The target is an antibiotic biosynthesis monooxygenase from Actinomycetota.

Target sequence: MPTLRIEHPITDYQTWRGAFDSFAPAREKAGVQQHRILLPVDDQQYVTVDLDFATIEAAQRFRAFLETTVWSDPDRAPALAGTPRTRILTPPDSDR

Starting binder sequence: SGEEEKELVELADMLGSDVAPILKQAVKHVAKGDEEKVELLIDSFEMFVEADDEEEKKEIKRDVKKLLKVAEKMSSKMAKKLRKIFRLFLKMLD

Co-folded model of the target and the binder:
């Protein structure tokens, strides 16, 4: 199952979480099956998010939506405090 | 055509469909000449339309038509590009 892994600095978790929650309908329409939110133990002004998808193509399309529509708009990403880093990840072939 | 951009952005902020944020950013990316972001944004529009039901698609169609109608009254190069994009969006909804 492909995972879009996102990480970036944030101003504060509560502001970030409010914006994240407001996108739940968009995640559903994009085919996000589940999410995981984790913060670094040593940096609470930084977020990591894993979003699981059925296909790599769905993960790529949602990443494009975030890049063009969410992260480019301060009204939609009020907690963004640095450039996001992303990867699309799959299990190794040997574990399939 | 900063005034044209502002008018279209303000209209997009008042729209109610799930693609309204995409429509707002289409105006901004076209105004900046960021063709790569525009191409990716069109793919994002298609993603939402494919998932939307017929009632949601009707709302999207109304939103896109409102923006197109305003852009048709404009003369800038930005407005010309936006009219092409908005007409493409309407075709995707057929």
């Amino acid at each position: 199952m492909p995972t879009l892994r996102i990480e970036h600095p944030i101003t504060d978790y509560q502001t970030w979480r409010g914006a994240f929650d407001s996108f739940a309908p968009a995640r559903e329409k994009a085919g996000v099956q589940q999410h995981r939110i984790l913060l670094p133990v040593d940096d609470q002004q930084y977020v990591t998010v894993d979003l699981d998808f059925a296909t790599i193509e769905a993960a790529q399309r949602f990443r494009a939506f975030l890049e063009t529509t969410v992260w480019s708009d301060p009204d939609r990403a009020p907690a963004l405090a640095g450039t996001p880093r992303t990867r699309i990840l799959t299990p190794p072939d040997s574990d399939r | 055509s900063g005034e044209e951009e502002k008018e279209l952005v303000e209209l997009a902020d008042m729209l109610g469909s799930d693609v309204a944020p995409i429509l707002k950013q289409a105006v901004k990316h076209v105004a900046k000449g960021d063709e790569e972001k525009v191409e990716l944004l069109i793919d994002s529009f298609e993603m939402f339309v494919e998932a939307d039901d017929e009632e949601e698609k009707k709302e999207i169609k109304r939103d896109v038509k409102k923006l197109l109608k305003v852009a048709e009254k404009m003369s800038s190069k930005m407005a010309k590009k936006l009219r092409k994009i908005f007409r493409l969006f309407l075709k995707m909804l057929d």

All structures and binding effects described here are computed predictions, not measurements.

## Mutant 1

What does Asp43→Glu/Ala51→Gly, in helix 3, do to the starting binder, our first parent sequence?

Result: Predicted affinity is much lower. The longer Glu43 reaches target Arg61, but Gly51 lacks the methyl group that rested on target Lys29. Binder Glu56 also loses its salt bridge to Lys29, and binder Ser44 its hydrogen bond to the backbone of target Phe65.

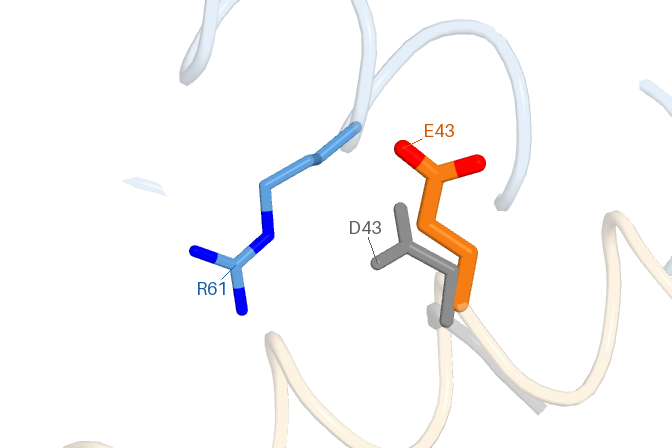
Asp43→Glu near target Arg61, with the old side chain gray, the new one orange and the target blue. Here and below, any dashes link polar atoms that lie close in one sampled model; a bond that most other predictions lack is treated as absent in the text.

## Mutant 2

How does Ile22→Leu/Lys24→Glu fare in binder helix 2?

Result: It lowers predicted affinity. Ile22 lies against target Phe65 and Thr69, whereas leucine only grazes Thr69. Lys24 forms salt bridges with target Asp73 and Asp75; glutamate instead puts a negative charge beside Asp73, probably repelling it.

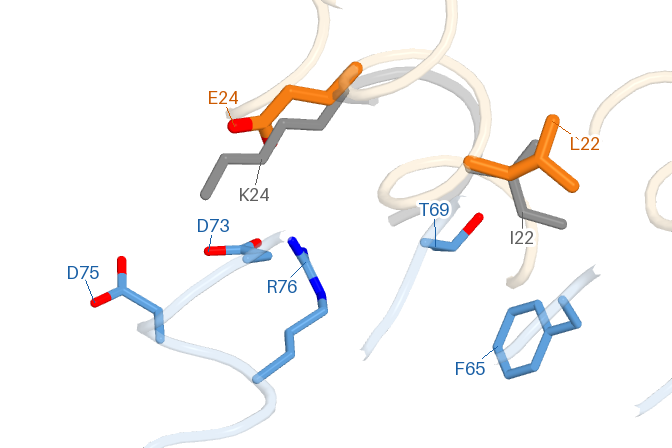
Ile22→Leu/Lys24→Glu with target Phe65, Thr69, Asp73 and Asp75.

## Mutant 3

What happens when binder helices 2 and 3 change together, with His29→Asn/Ser44→Phe?

Result: Predicted affinity falls sharply. Phe44 meets target Ala64 and Phe65, but the shorter Asn29 loses histidine's hydrogen bond to the backbone of target Thr68. Binder Ile22, Gln25 and Lys37 also let go of target Thr69, Ser72 and Thr68, respectively.

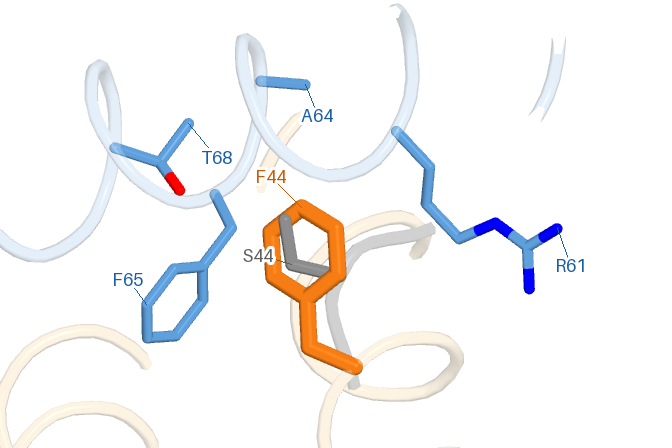
Ser44→Phe with target Arg61, Ala64, Phe65 and Thr68.

## Mutant 4

What comes of Leu41→Tyr/Glu56→Lys, in binder helices 3 and 4?

Result: Predicted affinity is far lower, and the binder cannot be placed reliably. Leu41 only brushes target Thr68 and Thr69, yet tyrosine may be too bulky there. Lys56 would also turn a salt bridge with target Lys29 into a meeting of like charges.

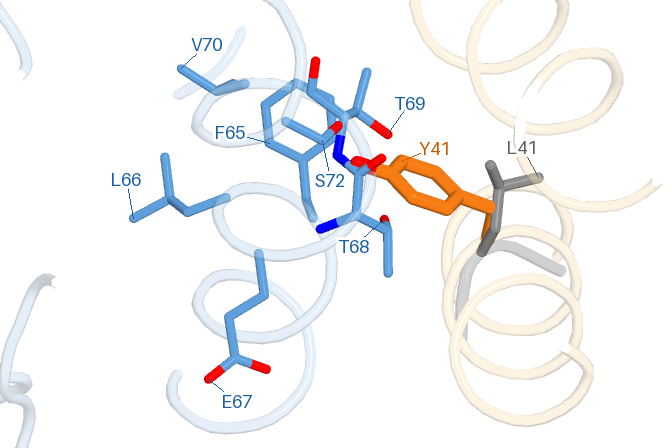
Leu41→Tyr laid onto the parent's pose, near target Phe65, Thr68 and Thr69.

## Mutant 5

How does binder helix 3 take the larger hydrophobic side chains of Leu41→Phe/Ala51→Val?

Result: The mutant has much lower predicted affinity and no dependable binding geometry. Crowding is plausible, either of Phe41 against target Thr68 and Thr69 or of the branched Val51 against target Lys29.

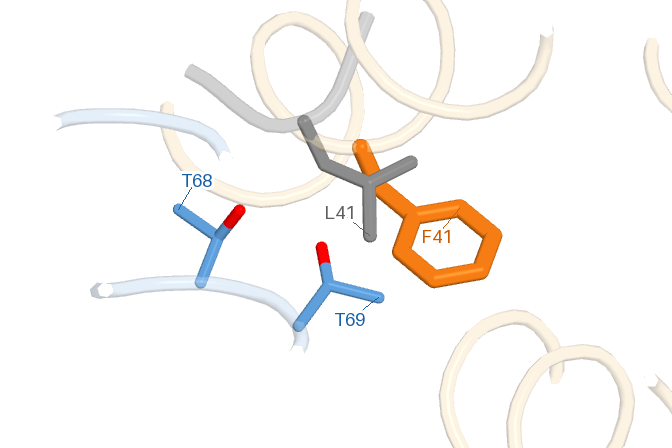
Leu41→Phe beside target Thr68 and Thr69.

## Mutant 6

Which way does Lys24→Leu/Ala51→Gly move the binder?

Result: Toward far lower predicted affinity. Uncharged Leu24 cannot keep lysine's salt bridges to target Asp73 and Asp75. Gly51 loses touch with target Lys29, and binder Glu56 no longer pairs with that lysine.

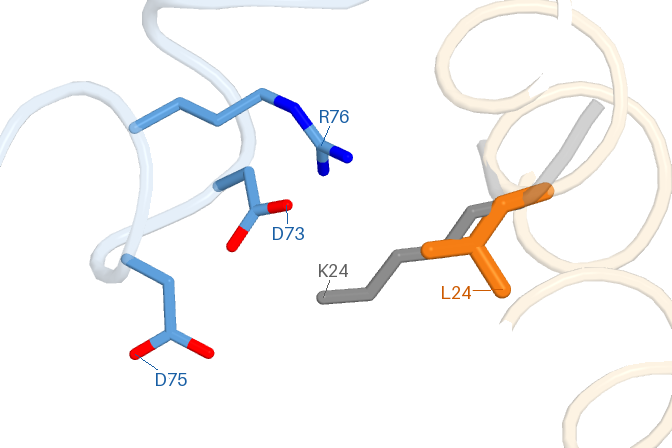
Lys24→Leu with target Asp73, Asp75 and Arg76.

## Mutant 7

What about Ala51→Ser/Asp52→Trp, where binder helix 3 runs into a loop?

Result: Predicted affinity drops steeply. Both new side chains still lean on target Lys29, but tryptophan cannot replace aspartate's salt bridge, and the bridge from binder Asp18 disappears too. This may leave the lysine's charge poorly balanced.

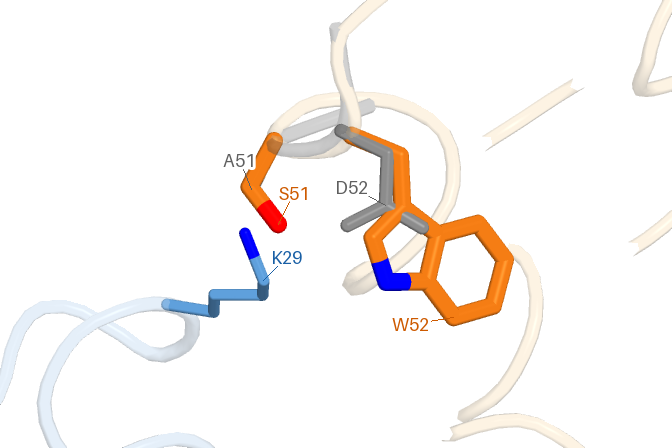
Ala51→Ser/Asp52→Trp around target Lys29.

## Mutant 8

What follows from Leu41→Glu/Ser44→Ala, on neighbouring turns of binder helix 3?

Result: Much lower predicted affinity, with an uncertain pose. Alanine lacks the hydroxyl with which Ser44 bonds to the backbone of target Phe65, and Glu41 might bury an unpaired charge near target Thr68 and Thr69.

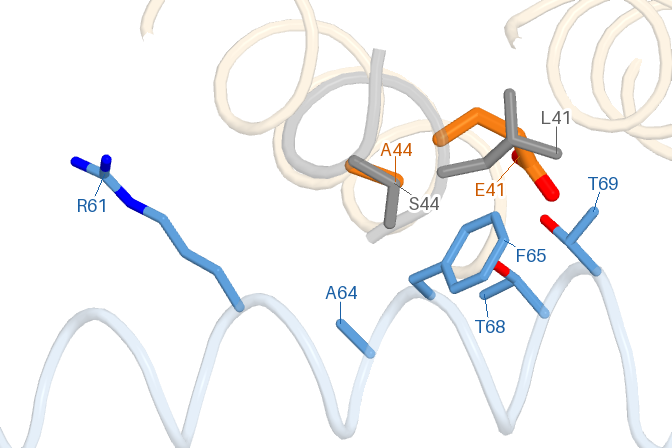
Leu41→Glu/Ser44→Ala with target Ala64, Phe65, Thr68 and Thr69.

## Mutant 9

How does Asp18→Tyr/Lys24→Arg, in a binder loop and helix 2, compare with the parent sequence?

Result: Its predicted affinity is far lower, and no trustworthy complex emerges. Arg24 keeps the charge that suits target Asp73 and Asp75, though in a different shape. Tyr18 removes an acidic partner of target Lys29, perhaps the greater cost.

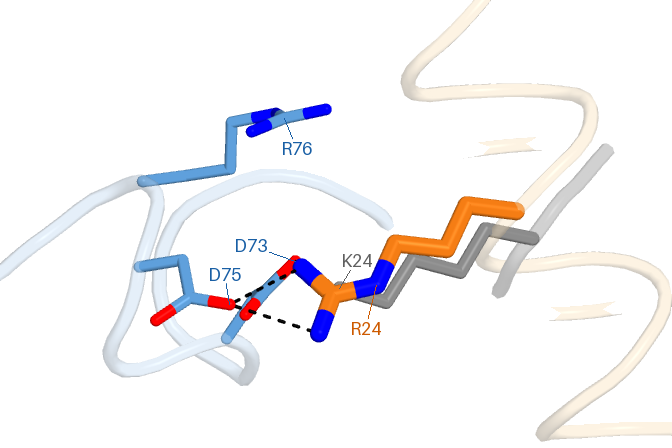
Lys24→Arg with target Asp73, Asp75 and Arg76.

## Mutant 10

What would you expect from Asp43→Val/Asp52→Glu in the binder?

Result: Predicted affinity is much lower, and the binder's position is unresolved. The old contacts explain little: Asp43 has no stable partner, and Glu52 retains the charge that pairs with target Lys29. Valine's poor fit in helices may contribute.

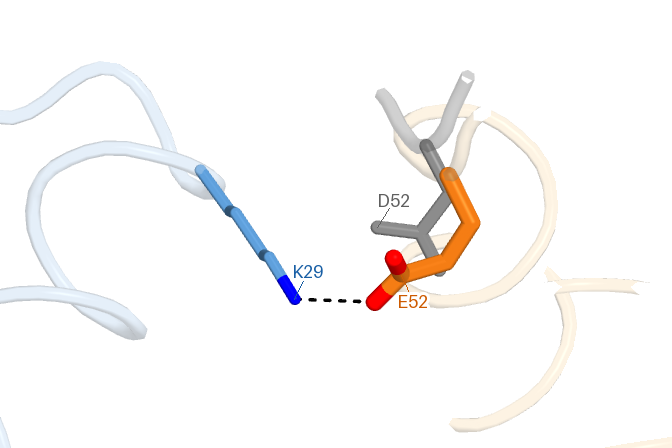
Asp52→Glu beside target Lys29.

## Mutant 11

Where does Lys37→Leu/Leu41→Pro, within binder helix 3, lead?

Result: To far lower predicted affinity and no reliable pose. Lys37 normally rests on target Thr68, with Leu41 close by. Proline cannot donate a backbone hydrogen bond, so it may distort this target-facing helix.

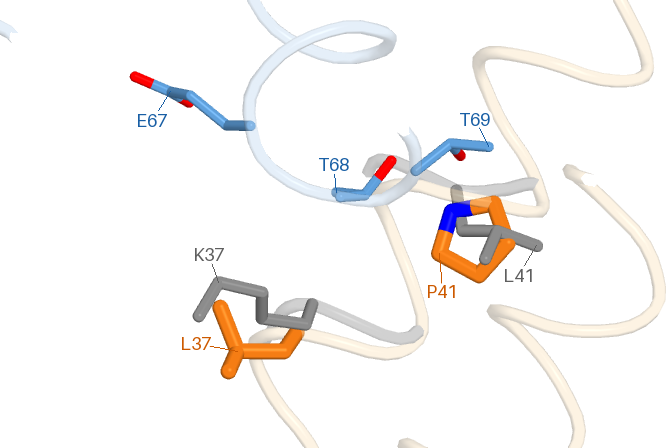
Lys37→Leu/Leu41→Pro laid onto the parent's pose, with target Glu67, Thr68 and Thr69.

## Mutant 12

What does Gln25→Met/Leu41→Gln do across binder helices 2 and 3?

Result: Predicted affinity is higher, and this becomes the parent sequence. Gln41 hydrogen-bonds to target Thr68 and Thr69, which leucine hardly touched; a neutral amide seems well matched to these polar residues. Met25 gives up a hydrogen bond to target Ser72 but lies along Thr69, Ser72 and Asp73. Binder Asp43 gains a salt bridge to target Arg61, although binder Ile22 leaves target Thr69 and binder Ser44 loses its hydrogen bond. Either substitution could supply the gain.

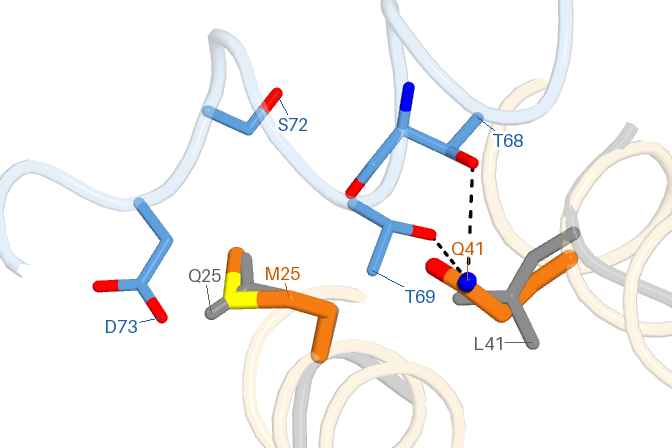
Gln25→Met/Leu41→Gln with target Thr68, Thr69, Ser72 and Asp73.

## Mutant 13

How does the new parent sequence respond to Lys37→Pro/Glu50→Asn in helix 3?

Result: Predicted affinity falls a long way. Pro37 scarcely reaches target Thr68 and may strain the helix. Neutral Asn50 loses the salt bridge to target Arg61, and the one from binder Asp43 goes with it.

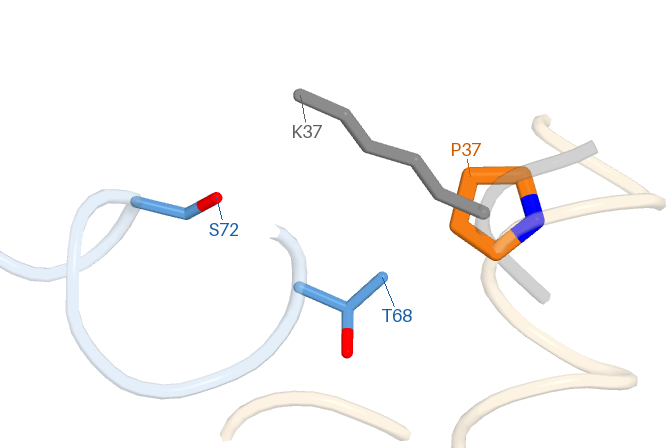
Lys37→Pro near target Thr68 and Ser72.

## Mutant 14

What is the effect of Pro21→Asn/Glu56→Trp, in binder helices 2 and 4?

Result: Predicted affinity is much lower, with a complex too uncertain to read. The mutant removes both the proline ring that sits against target Arg76 and an acid that pairs with target Lys29; either loss could matter.

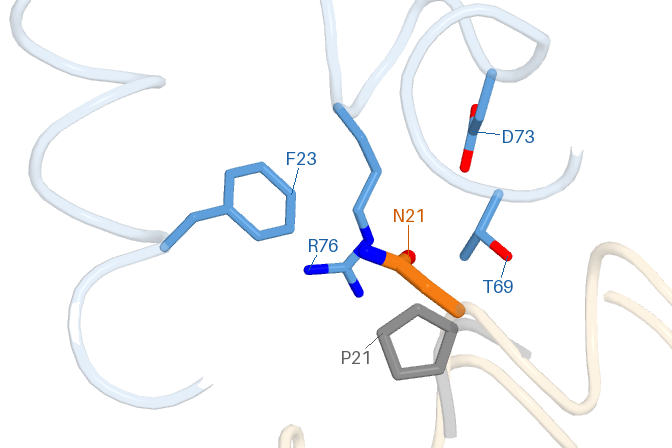
Pro21→Asn laid onto the parent's pose, with target Phe23, Thr69, Asp73 and Arg76.

## Mutant 15

What if the binder sheds two negative charges through Asp13→Asn/Asp52→Ser?

Result: Predicted affinity rises, and both substitutions are carried forward. Asp13, in helix 1, sat near target Asp75, so neutral asparagine probably relieves repulsion without making a lasting contact. Ser52 gives up the salt bridge to target Lys29, which may be affordable because binder Asp18 and Glu56 remain. Binder Gln41 also loses its bond to target Thr68.

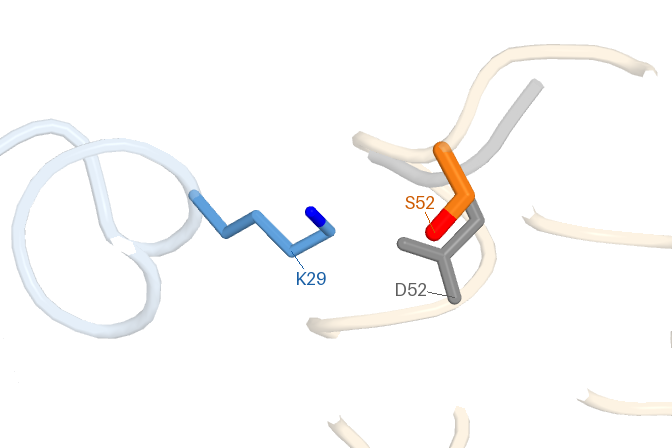
Asp52→Ser beside target Lys29.

## Mutant 16

How does the binder fare with the aromatic pair His29→Tyr/Ser44→Phe?

Result: Higher predicted affinity makes this the parent sequence. Tyr29 keeps the hydrogen bond to the backbone of target Thr68, rests against that residue and also bonds to target Ser72. Phe44 covers target Arg61, Ala64 and Phe65, where serine met only Phe65.

Binder Pro21 now reaches target Phe23, and binder Gln41 regains target Thr68. Some contacts go, including binder Asp43's salt bridge, and binder Lys24 nears the like-charged target Arg76. Phe44 also appeared in mutant 3, so its value seems to depend on position 29 or the intervening substitutions.

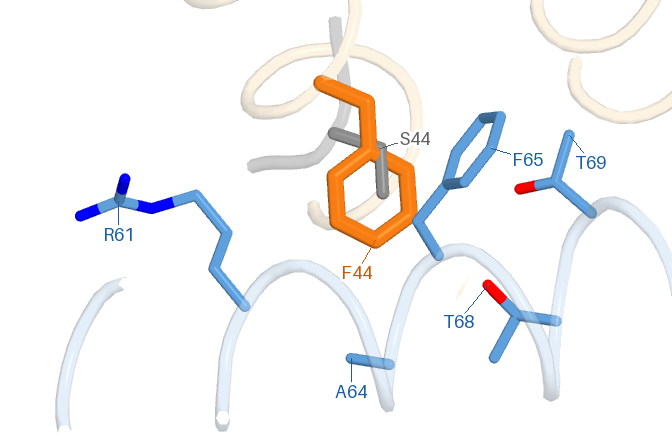
Ser44→Phe with target Arg61, Ala64, Phe65, Thr68 and Thr69.

## Mutant 17

What happens when Asp18→Asn/Gln41→Lys makes the binder more positive?

Result: Predicted affinity is far lower, and no convincing pose is found. Asn18 cannot form aspartate's salt bridge to target Lys29. Lys41 would put a charge where a neutral amide bonded to target Thr68 and Thr69.

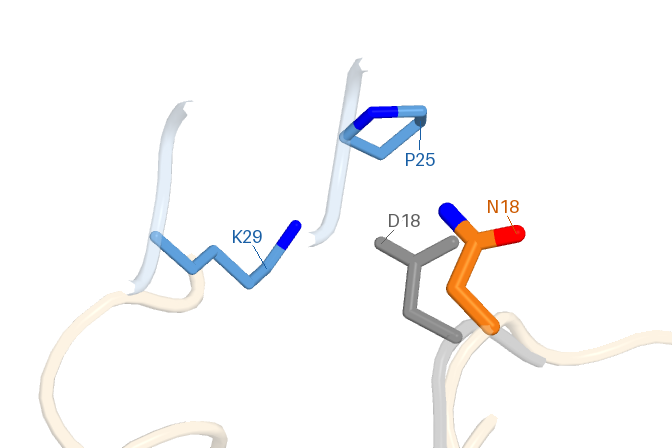
Asp18→Asn laid onto the parent's pose, with target Pro25 and Lys29.

## Mutant 18

What does Pro21→Trp/Met25→Gln bring to binder helix 2?

Result: A large drop in predicted affinity. Trp21 keeps proline's contacts with target Phe23 and Arg76 and adds Ala26, Phe65 and Thr69, while Gln25 keeps target Thr69 but loses Asp73. The contacts do not readily explain so large a fall.

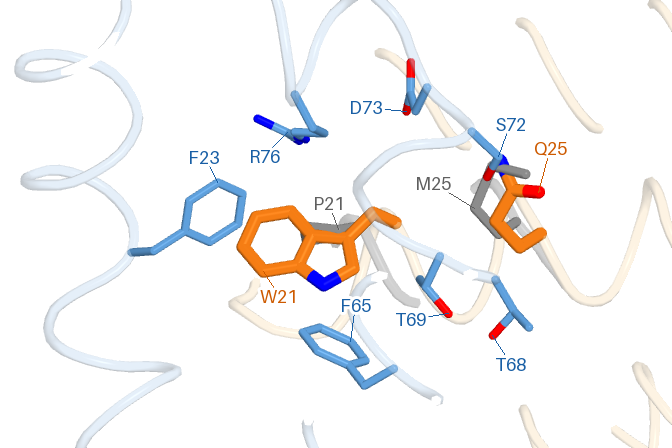
Pro21→Trp/Met25→Gln with target Phe23, Phe65, Thr69, Asp73 and Arg76.

## Mutant 19

How does Ala51→Gly/Met78→Tyr, in binder helices 3 and 5, turn out?

Result: Predicted affinity is essentially unchanged, and the parent sequence stays. Gly51 keeps only a faint touch on target Lys29, and position 78 has no steady target contact as either residue. This suggests that the losses in mutants 1 and 6 owe more to the accompanying substitutions, or the earlier background, than to glycine alone.

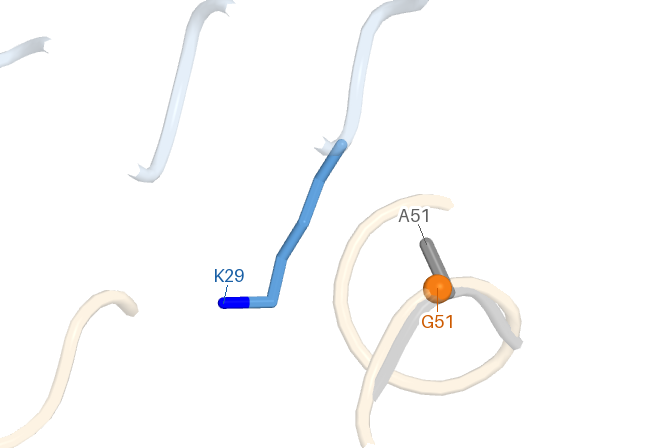
Ala51→Gly beside target Lys29.

## What does this target want from a binder?

The best design is mutant 16, whose predicted affinity is far higher than that of the start. It carries Asp13→Asn/Gln25→Met/His29→Tyr/Leu41→Gln/Ser44→Phe/Asp52→Ser.

Final binder sequence: SGEEEKELVELANMLGSDVAPILKMAVKYVAKGDEEKVELQIDFFEMFVEASDEEEKKEIKRDVKKLLKVAEKMSSKMAKKLRKIFRLFLKMLD

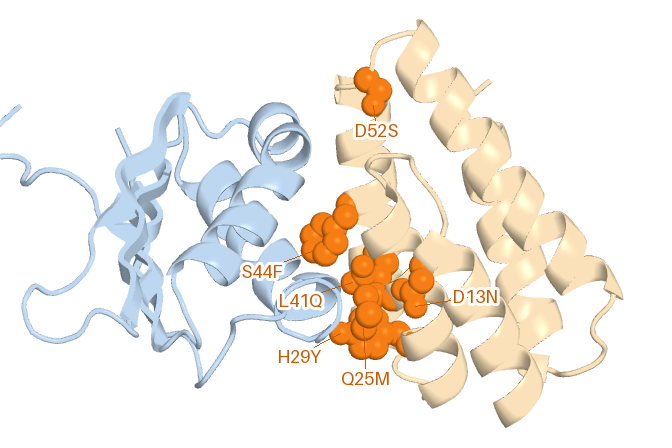
The final complex, with the target pale blue, the binder pale orange and the side chains that differ from the start as orange spheres.

The predictions favor a binder whose helices 2 and 3 cover target Phe65 with hydrophobic side chains, here Ile22, Phe44 and Phe48, flanked by Met47 and a compact Pro21. Along target Thr68 to Asp73, they favor neutral hydrogen-bonding groups at binder positions 29 and 41, tyrosine and glutamine, with packing from Met25 and Lys37.

They also favor matched charges: binder Lys24 facing target Asp73 and Asp75, a neutral residue at binder position 13, and binder Asp18 and Glu56 around target Lys29. The acid at binder position 52 appears dispensable.

They disfavor removing those retained charges, putting proline into helix 3, and giving binder position 41 an aromatic or charged side chain. Extra contact from a bulky residue does not guarantee higher predicted affinity. Because every mutant changes two residues, each single-position preference remains an inference.